The site on this target asks a binder to solve two problems at once. Much of the surface is greasy, built from leucine, isoleucine, valine and phenylalanine side chains on helices, and it rewards a binder that covers it with hydrophobic bulk. Threaded through and around that grease are lysines, an arginine, asparagines, threonines and exposed backbone, which need partners of matching charge or polarity. The target is an adenylate/guanylate cyclase domain-containing protein from Cyanophyceae, possibly one domain of a longer chain; domains of this family make cyclic nucleotides. The binder is a 63-residue minibinder with two helices. Structures and outcomes here are both computed, the outcomes being read from the modelled interfaces, and nothing has been measured.

Target sequence: MILAIDLPFQIIIIYLKKRLKNGEKNIAEQVSNVTVLFSDLHHFTQLYQSMSAQEVVAVLNEMVTAFDEMAEKYGIDKIKTIGDGYMAACGLSVPRLDREKRMVEFAVEMLAFVRRFSYEKGLHLDLRIGINSGDVVAGIMGKNKMLYDVWGDTVNIANQLRSACPPGAIMVSQNICDRLQDLYEFEPIGEIQEPGKQKLLAWQLRSTQQPVNATATKEWKSEK

Starting binder sequence: SNEKFWKALEENWPIIELFFSLYEFIIEFIEKYKDDPEKSEKAKKFLADVEKLFIEFLEKNFQ

The two are predicted to dock like this:
């Protein structure tokens, strides 16, 4: 966790020191077959230009609370919030054969929620979502799993997909596409590459394709 | 007490993490737009308001 220099320094240090004083060591383990999701908010800067700090915090808290409830519903491990983003993993705490399907279902519900939530609040927010599967290194930093984190190439690829993702869309790696092509249609995007990063093949979930289950009726097609 | 502090921290961690995440986002925005006084000064004022709100939250929930 990176702390900004303008926050009341003593308050942050007191809370972090208490969490670290319990003496538990971070345990880093390699975990196979984990699906990782990153998201962030499109137009988040417009929130604080037109709203008070109290209003912005309330909006974000309501949204993250909803994401946490959805994650629990789909058996997804919340990892952390990062700036205006959300990071989650499936198959981390409990191995799951259907981890990719669960994560895409979660992502679809997140998009639908944010669009409905944004409309009801008179806001112009939308999500960008990147998803990838692979092996990760996982660790618990501090006591009681308050700083559960994952890292490695699998995580970096999911973040690259999020960074390249247009608003209101879900971009996935080749391995997600290969696993789920019988349930969803994916549009090929082709190679994407950030400066200094590896090239990767990306696919975008077509907004008109859904599994035949309860989440299909909550999703609207992604329009401007 | 130490035990009461940890319980309060665990119960409030989601909102505390949100404050940290928001603060980090605004700091990065200020740096990105340091050559645009209208945007950067407005963001600095907003950050001060977030800091005030966070302090008030801590005083209410950890006293």
């Amino acid at each position: 966790m990176i702390l900004a220099i303008d926050l009341p320094f003593q308050i942050i240090i007191i809370y972090l020191k208490k969490r670290l004083k319990n003496g538990e060591k971070n345990i880093a383990e390699q975990v196979s077959n984990v699906t990782v999701l990153f998201s962030d908010l499109h137009h988040f800067t417009q929130l604080y230009q037109s709203m008070s700090a109290q209003e912005v915090v309330a909006v974000l808290n309501e949204m993250v609370t909803a994401f946490d409830e959805m994650a629990e519903k789909y058996g997804i491990d919340k990892i952390k919030t990062i700036g205006d983003g959300y990071m989650a993993a499936c198959g981390l705490s409990v191995p799951r054969l259907d981890r990719e399907k669960r994560m895409v279902e979660f992502a679809v519900e997140m998009l639908a929620f944010v669009r409905r939530f944004s409309y009801e609040k008179g806001l112009h927010l939308d999500l960008r979502i990147g998803i990838n599967s692979g092996d990760v290194v996982a660790g618990i930093m501090g006591k009681n799993k308050m700083l559960y984190d994952v890292w490695g190439d699998t995580v970096n690829i999911a973040n690259q997909l999020r960074s390249a993702c247009p608003p209101g869309a879900i971009m996935v790696s080749q391995n997600i596409c290969d696993r789920l092509q019988d349930l969803y249609e994916f549009e090929p995007i082709g190679e994407i590459q950030e400066p200094g990063k590896q090239k990767l093949l990306a696919w975008q979930l077509r907004s008109t394709q859904q599994p035949v289950n309860a989440t299909a009726t909550k999703e609207w097609k992604s329009e401007k | 007490s130490n035990e009461k502090f940890w319980k309060a921290l665990e119960e409030n961690w989601p909102i505390i993490e949100l404050f940290f995440s928001l603060y980090e986002f605004i700091i990065e925005f200020i740096e990105k737009y340091k050559d645009d006084p209208e945007k950067s000064e407005k963001a600095k004022k907003f950050l001060a308001d977030v800091e005030k709100l966070f302090i008030e939250f801590l005083e209410k929930n950890f006293q």

In the starting model, helix 1 of the binder does most of the work. Its L18 and I15 sit on target N61, with L18 also on L60, while F25 reaches F44, T45, G83 and D84. Binder E17 forms a salt bridge with target K78 and H-bonds to T81. Helix 2 adds F46, against target Y48, A53 and V56, and L53, against A53 and Q54. This design is the first current lead.

Scored F46E. Verdict: a large predicted loss, so the starting design stays the current lead. Binder F46, on helix 2, rests against target Y48, A53 and V56 before the change. With E46 the predicted placement is too uncertain for any contact to be read. A likely reason is that a charged carboxylate is a poor substitute for an aromatic ring in a largely hydrophobic pocket.

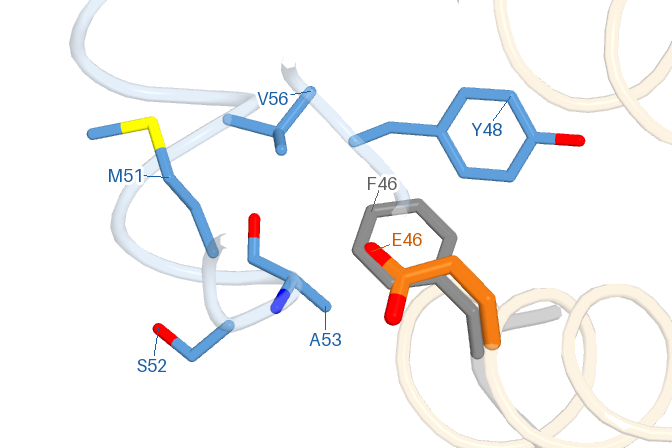
Close-up of F46E, with the old side chain gray, the new one orange and target residues Y48, M51, S52, A53 and V56 blue. The close-ups each come from a single predicted structure, whose polar contacts are dashed; the description keeps to bonds found in a majority of the models.

In silico, F25W should raise affinity for the target, and it becomes the current lead. F25 is on helix 1 of the binder, touching target F44, T45, G83 and D84. W25 keeps F44, T45 and G83, gives up D84 and gains Y48. The whole pose shifts a little: binder F5 now meets target P8, while W13 loses its H-bond to the backbone of M146. The larger aromatic surface probably suits a spot that offers both F44 and Y48.

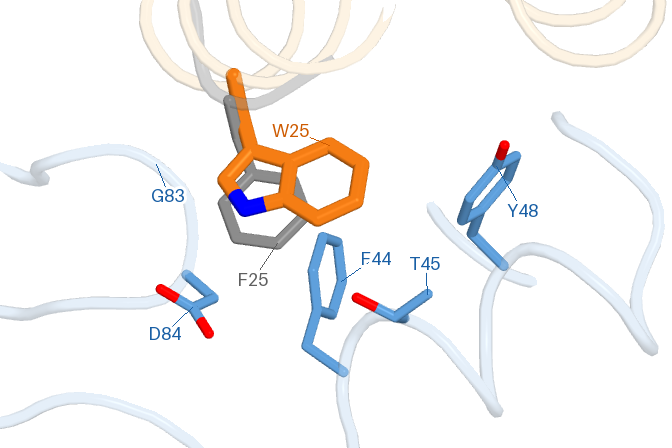
Close-up of F25W beside target residues F44, T45, Y48, G83 and D84.

Evaluated E59Y. This variant is predicted to bind about as strongly as the current lead, which is kept. E59 lies near the end of helix 2 and touches target I5; Y59 has no lasting contact with the target. Nearby, binder L58 picks up target P8 as binder F5 lets go of it. The E59 contact with I5 perhaps contributes little, since a charged side chain gains little from a greasy neighbor.

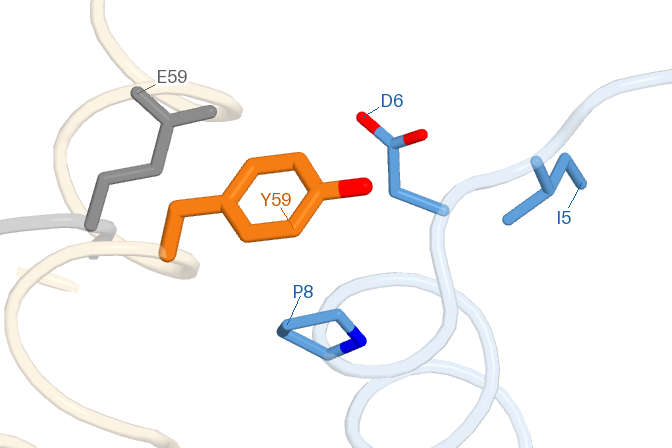
Close-up of E59Y beside target residues I5, D6 and P8.

Under L18E, binding to the target is predicted to be far worse, and the variant is dropped. Binder L18 sits mid-helix 1, against target L60 and N61. Once it is E18, the model no longer settles on a placement that can be trusted. Putting a negative charge where leucine meets L60 probably costs hydrophobic contact.

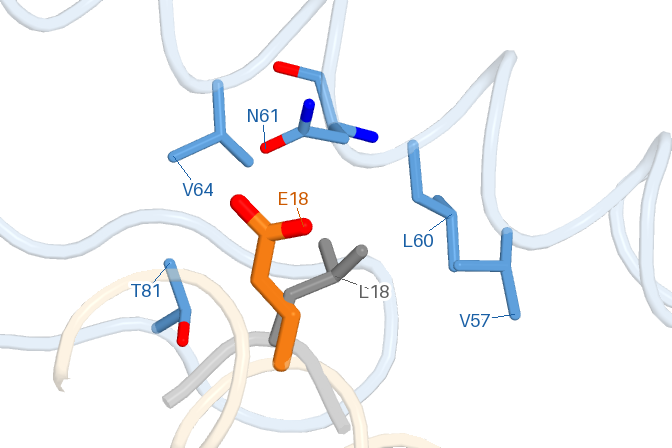
Close-up of L18E beside target residues V57, L60, N61, V64 and T81.

Introduce L18F + K42L and what you get is a steep predicted decline in binding; the current lead is unchanged. L18 again starts on target L60 and N61, while K42, on helix 2, touches Q49 and H-bonds to its backbone. Neither new side chain can be assigned contacts, because the predicted placement is unreliable. F18 may be too bulky for the space leucine fills, but the two replacements come together and the blame cannot be divided.

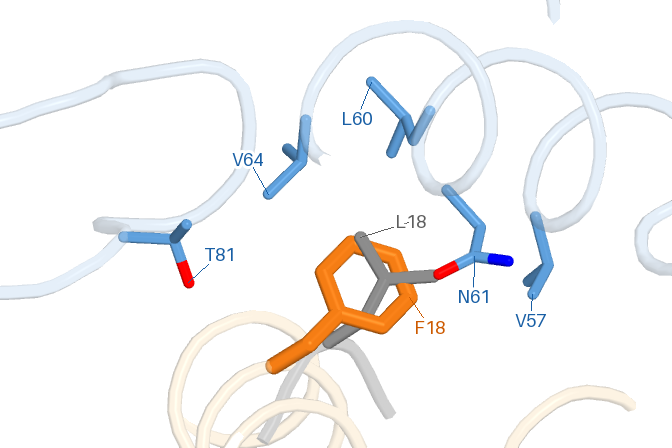
Close-up of L18F, from the L18F + K42L variant, beside target residues V57, L60, N61, V64 and T81.

Scored F29Y. Verdict: a predicted gain, and the variant is the new current lead. Binder F29, further along helix 1, lies on target T45 and Y48. Y29 holds both and adds an H-bond to target Q49. Elsewhere, E17 loses its H-bond to the backbone of T81, and binder L58 replaces F5 on target P8. The likely benefit is that tyrosine keeps the aromatic ring while its hydroxyl gives polar Q49 a partner.

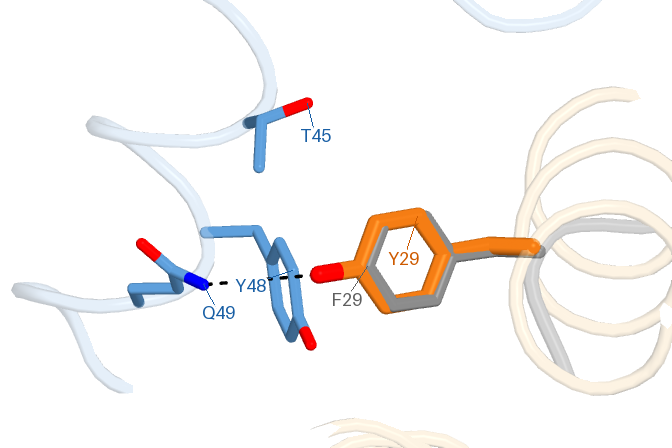
Close-up of F29Y beside target residues T45, Y48 and Q49.

In silico, P14Q + L18V should raise affinity for the target, and the pair is carried forward. P14, on helix 1, has no lasting contact with the target. Q14 H-bonds to target N61 and T65 and rests on V64. V18 stays on L60 and N61, just as L18 did. Binder E17 also regains its H-bond to the backbone of T81. Q14 brings polar groups to a polar patch, which is the more visible change, but the two replacements are never tested apart, so the gain belongs to the pair.

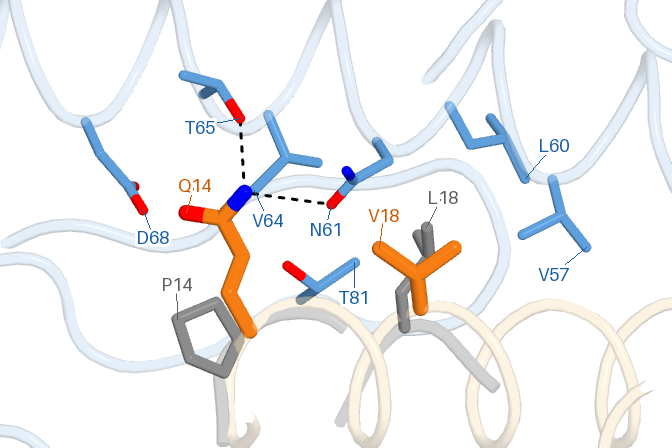
Close-up of L18V and P14Q beside target residues V57, L60, N61, V64, T65, D68 and T81.

Evaluated V18I + F20M + E24D. This variant is predicted to bind more strongly than the current lead and takes its place. All three positions are on helix 1. I18 keeps the contacts with target L60 and N61. F20 touches I12 and I13; M20 stays on I13 and moves onto L16 and K17. E24 only grazes G83, whereas D24 makes a salt bridge with target K17. Binder E10 now H-bonds to N144, while S21 loses its H-bond to the backbone of T81. The new pairing of opposite charges at K17 is a plausible contributor, though nothing separates the three replacements.

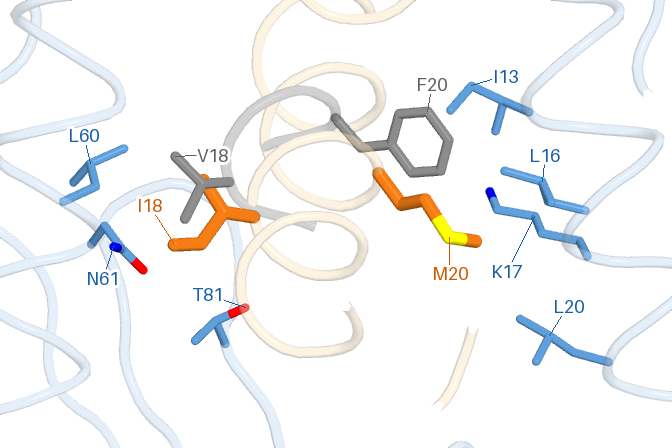
Close-up of V18I and F20M beside target residues I13, L16, K17, L20, L60, N61 and T81.

Under E10K + K42P + F54Y, binding to the target is predicted to be worse, so the current lead holds. E10, near the start of helix 1, gives up its H-bond to N144, and K10 is left with only marginal contact there. P42 still touches Q49. On helix 2, F54 covers target F9, I12, I13 and L16, but Y54 keeps only a light touch on I13. Tyrosine's hydroxyl may sit poorly in so greasy a pocket, yet this variant alone cannot say which replacement does the harm.

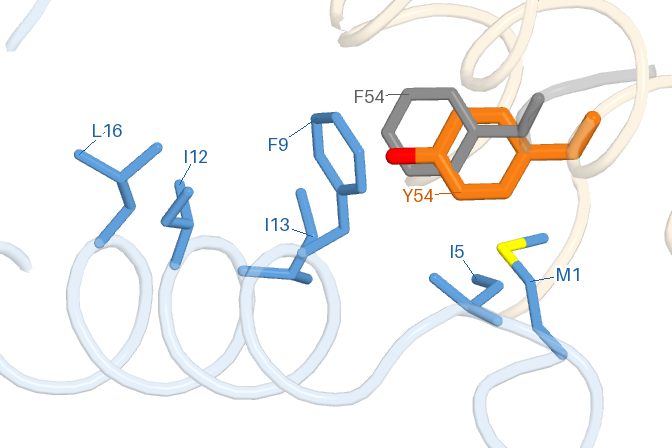
Close-up of F54Y, from the E10K + K42P + F54Y variant, beside target residues M1, I5, F9, I12, I13 and L16.

Introduce E10K and what you get is a predicted decline in binding, and the current lead stays. This is the E10 change on its own. The acid's H-bond to target N144 goes, and K10 makes only faint contact with N144 and M146. Binder W13 gains L147, while W25 loses G83. The chain next to N144 carries K143, so a positive charge here is probably less welcome than a negative one.

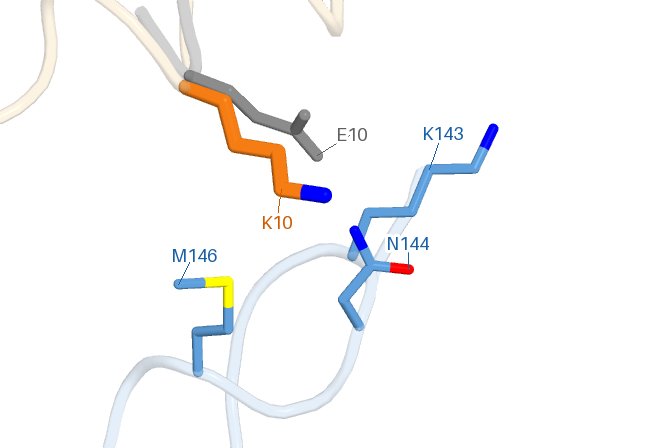
Close-up of E10K beside target residues K143, N144 and M146.

Scored K60E. Verdict: a large predicted loss, and the variant is set aside. K60, near the end of helix 2, has no lasting contact with the target, and neither does E60. The pose nevertheless shifts, and the other end of the binder suffers: N2 loses its H-bond to target R19, F5 leaves R19 and W6 leaves L20. The contacts at position 60 do not explain a drop of this size.

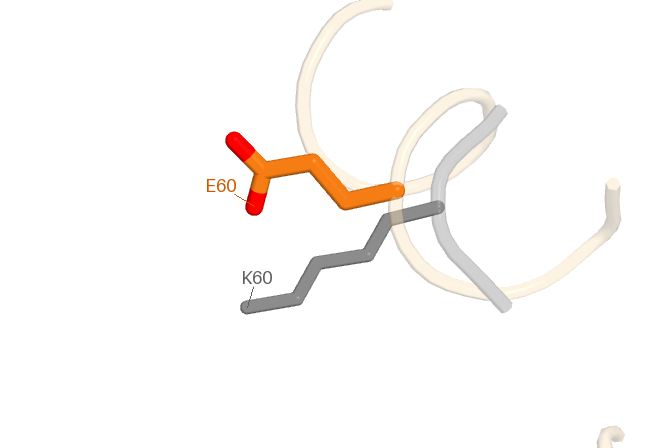
Close-up of K60E, where no target residue is close enough to be drawn.

In silico, A8T + E10K should lower affinity for the target, and the current lead is kept. Position 8, on helix 1, has no lasting target contact as alanine or as threonine. K10 again lacks the H-bond to N144 and only brushes M146. Binder Q14 also loses its H-bond to the backbone of N61. The result matches the direction of E10K alone, for which the same charge argument applies; A8T shows no sign of a rescue.

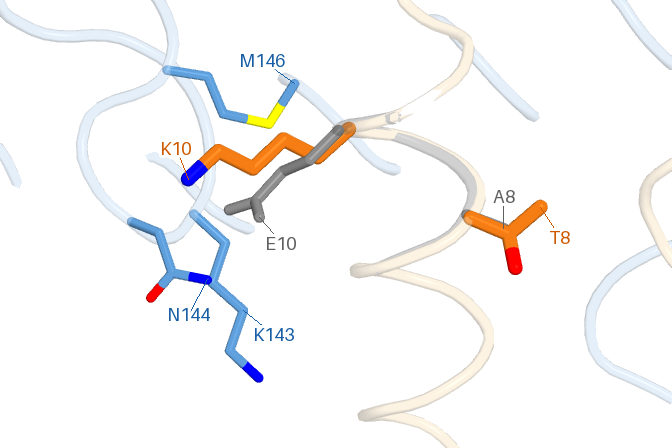
Close-up of E10K, from the A8T + E10K variant, beside target residues K143, N144 and M146.

Evaluated L22A + L47G + L53K. This variant is predicted to bind far more weakly than the current lead, which remains in place. L22, on helix 1, covers target F44 and L60. On helix 2, L47 touches F9, and L53 lies on A53, Q54 and V57. After the change, none of the three has a position that can be trusted. Two leucines are cut back and a third becomes charged, so a loss of hydrophobic cover is the likely cause, with no way to rank the three.

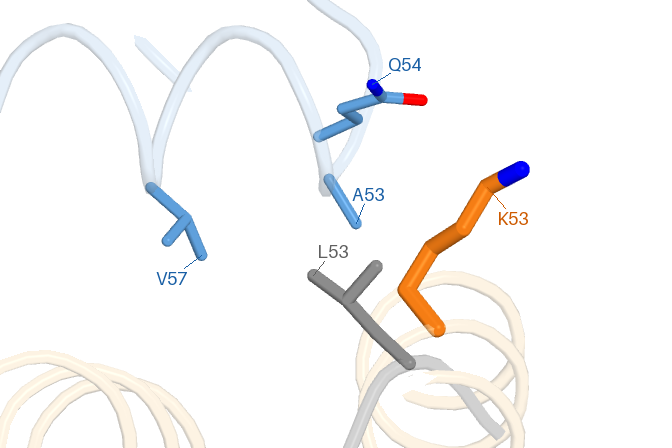
Close-up of L53K, from the L22A + L47G + L53K variant, beside target residues A53, Q54 and V57.

Under E10K + K52A, binding to the target is predicted to be worse, and the variant is not carried forward. K10 touches M146 but has no H-bond to N144. K52, on helix 2, is away from the target, and A52 is too. Binder W13 trades M146 for L147, and W6 loses R19. The decline again fits an unwelcome positive charge at position 10, as with E10K alone.

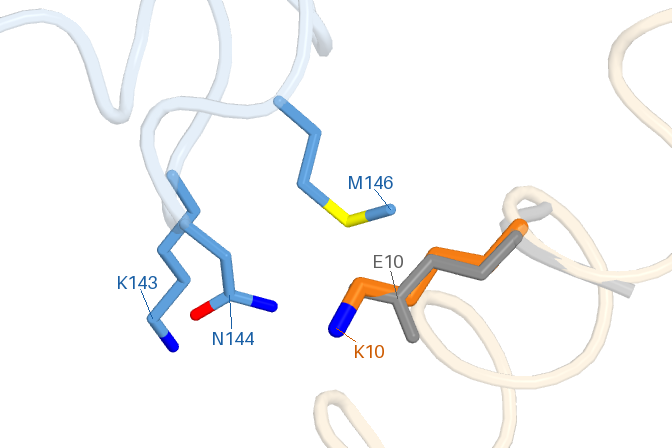
Close-up of E10K, from the E10K + K52A variant, beside target residues K143, N144 and M146.

Introduce Y23I and what you get is a predicted decline in binding; the current lead stands. Y23, on helix 1, lies against target F9, Q10 and I13. I23 holds none of them. The pose shifts as well, with N2, F5 and W6 of the binder all losing R19, though I18 gains V64. Isoleucine is smaller and lacks the aromatic ring, which probably leaves F9 and its neighbors less well covered.

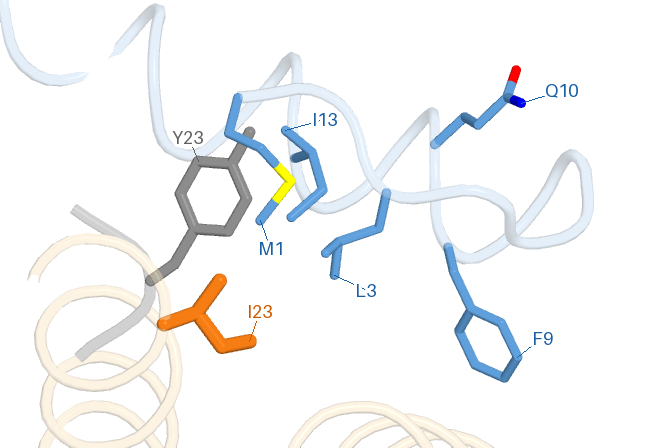
Close-up of Y23I beside target residues M1, L3, F9, Q10 and I13.

Scored K52A. Verdict: neutral by prediction, so the current lead is not replaced. Neither K52 nor A52 has lasting contact with the target, which fits the flat result. The H-bond from E10 to N144 disappears from this model without a predicted penalty. That bond alone therefore seems an unlikely explanation for the declines seen with K10.

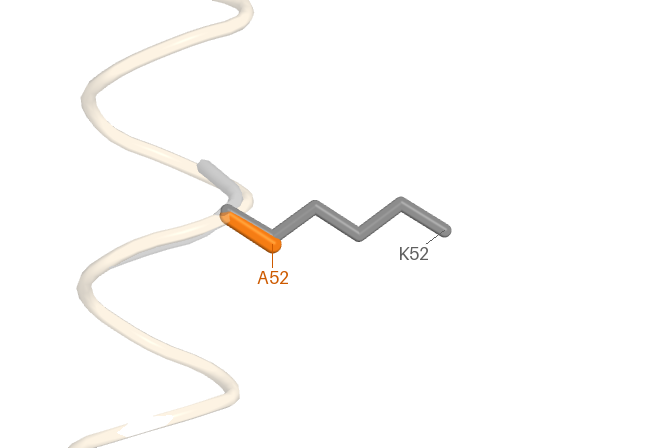
Close-up of K52A, where no target residue is close enough to be drawn.

The overall best is the V18I + F20M + E24D variant, which also carries F25W, F29Y and P14Q. It is predicted to be far better than the starting design.

Final binder sequence: SNEKFWKALEENWQIIEIFMSLYDWIIEYIEKYKDDPEKSEKAKKFLADVEKLFIEFLEKNFQ

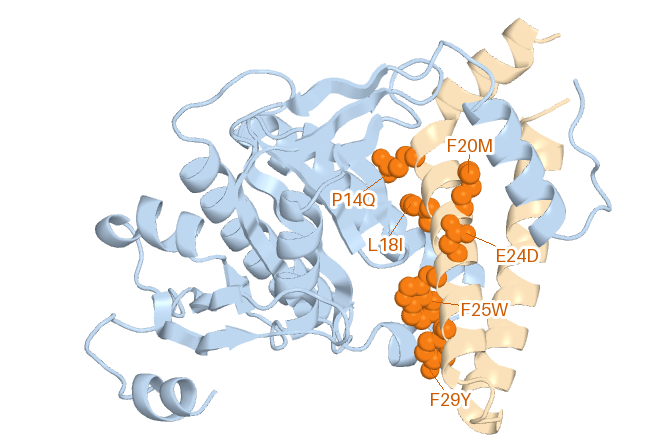
The whole final complex, with the target pale blue, the binder pale orange and the side chains that differ from the start shown as orange spheres.

What this target wants, as far as the predictions go, is a binder whose helix 1 carries a continuous hydrophobic face with polar groups placed where the target can answer them. Position 18, against target L60 and N61, favors an aliphatic side chain: valine and isoleucine both appear in improved variants, though always with other replacements. Glutamate fails badly there, and phenylalanine fails in company with K42L. Position 25 favors tryptophan over phenylalanine near F44 and Y48. Position 23 favors tyrosine over isoleucine against F9, Q10 and I13. At position 29, tyrosine is preferred to phenylalanine, although its H-bond to Q49 is absent from the final model, where it rests on T45.

The polar partners matter too, with more doubt. Q14 beside N61, V64 and T65, and D24 paired with K17, both arrive in improved variants but are never isolated. M20, against I13, L16 and K17, shares that uncertainty. Position 10 is clearer: the predictions favor keeping glutamate near N144 and avoiding lysine, which does worse alone and in every combination tried.

On helix 2, F46 should stay hydrophobic against Y48, A53 and V56, since a charge there is heavily penalized. Keeping L22, L47, L53 and F54 is the cautious choice, because the variants that alter them decline, but always with several changes at once. Positions 52 and 59 look tolerant of the single replacements tried. Position 60 does not: K60E is costly despite making no direct contact, so distance from the target is no guarantee that a residue can be changed freely.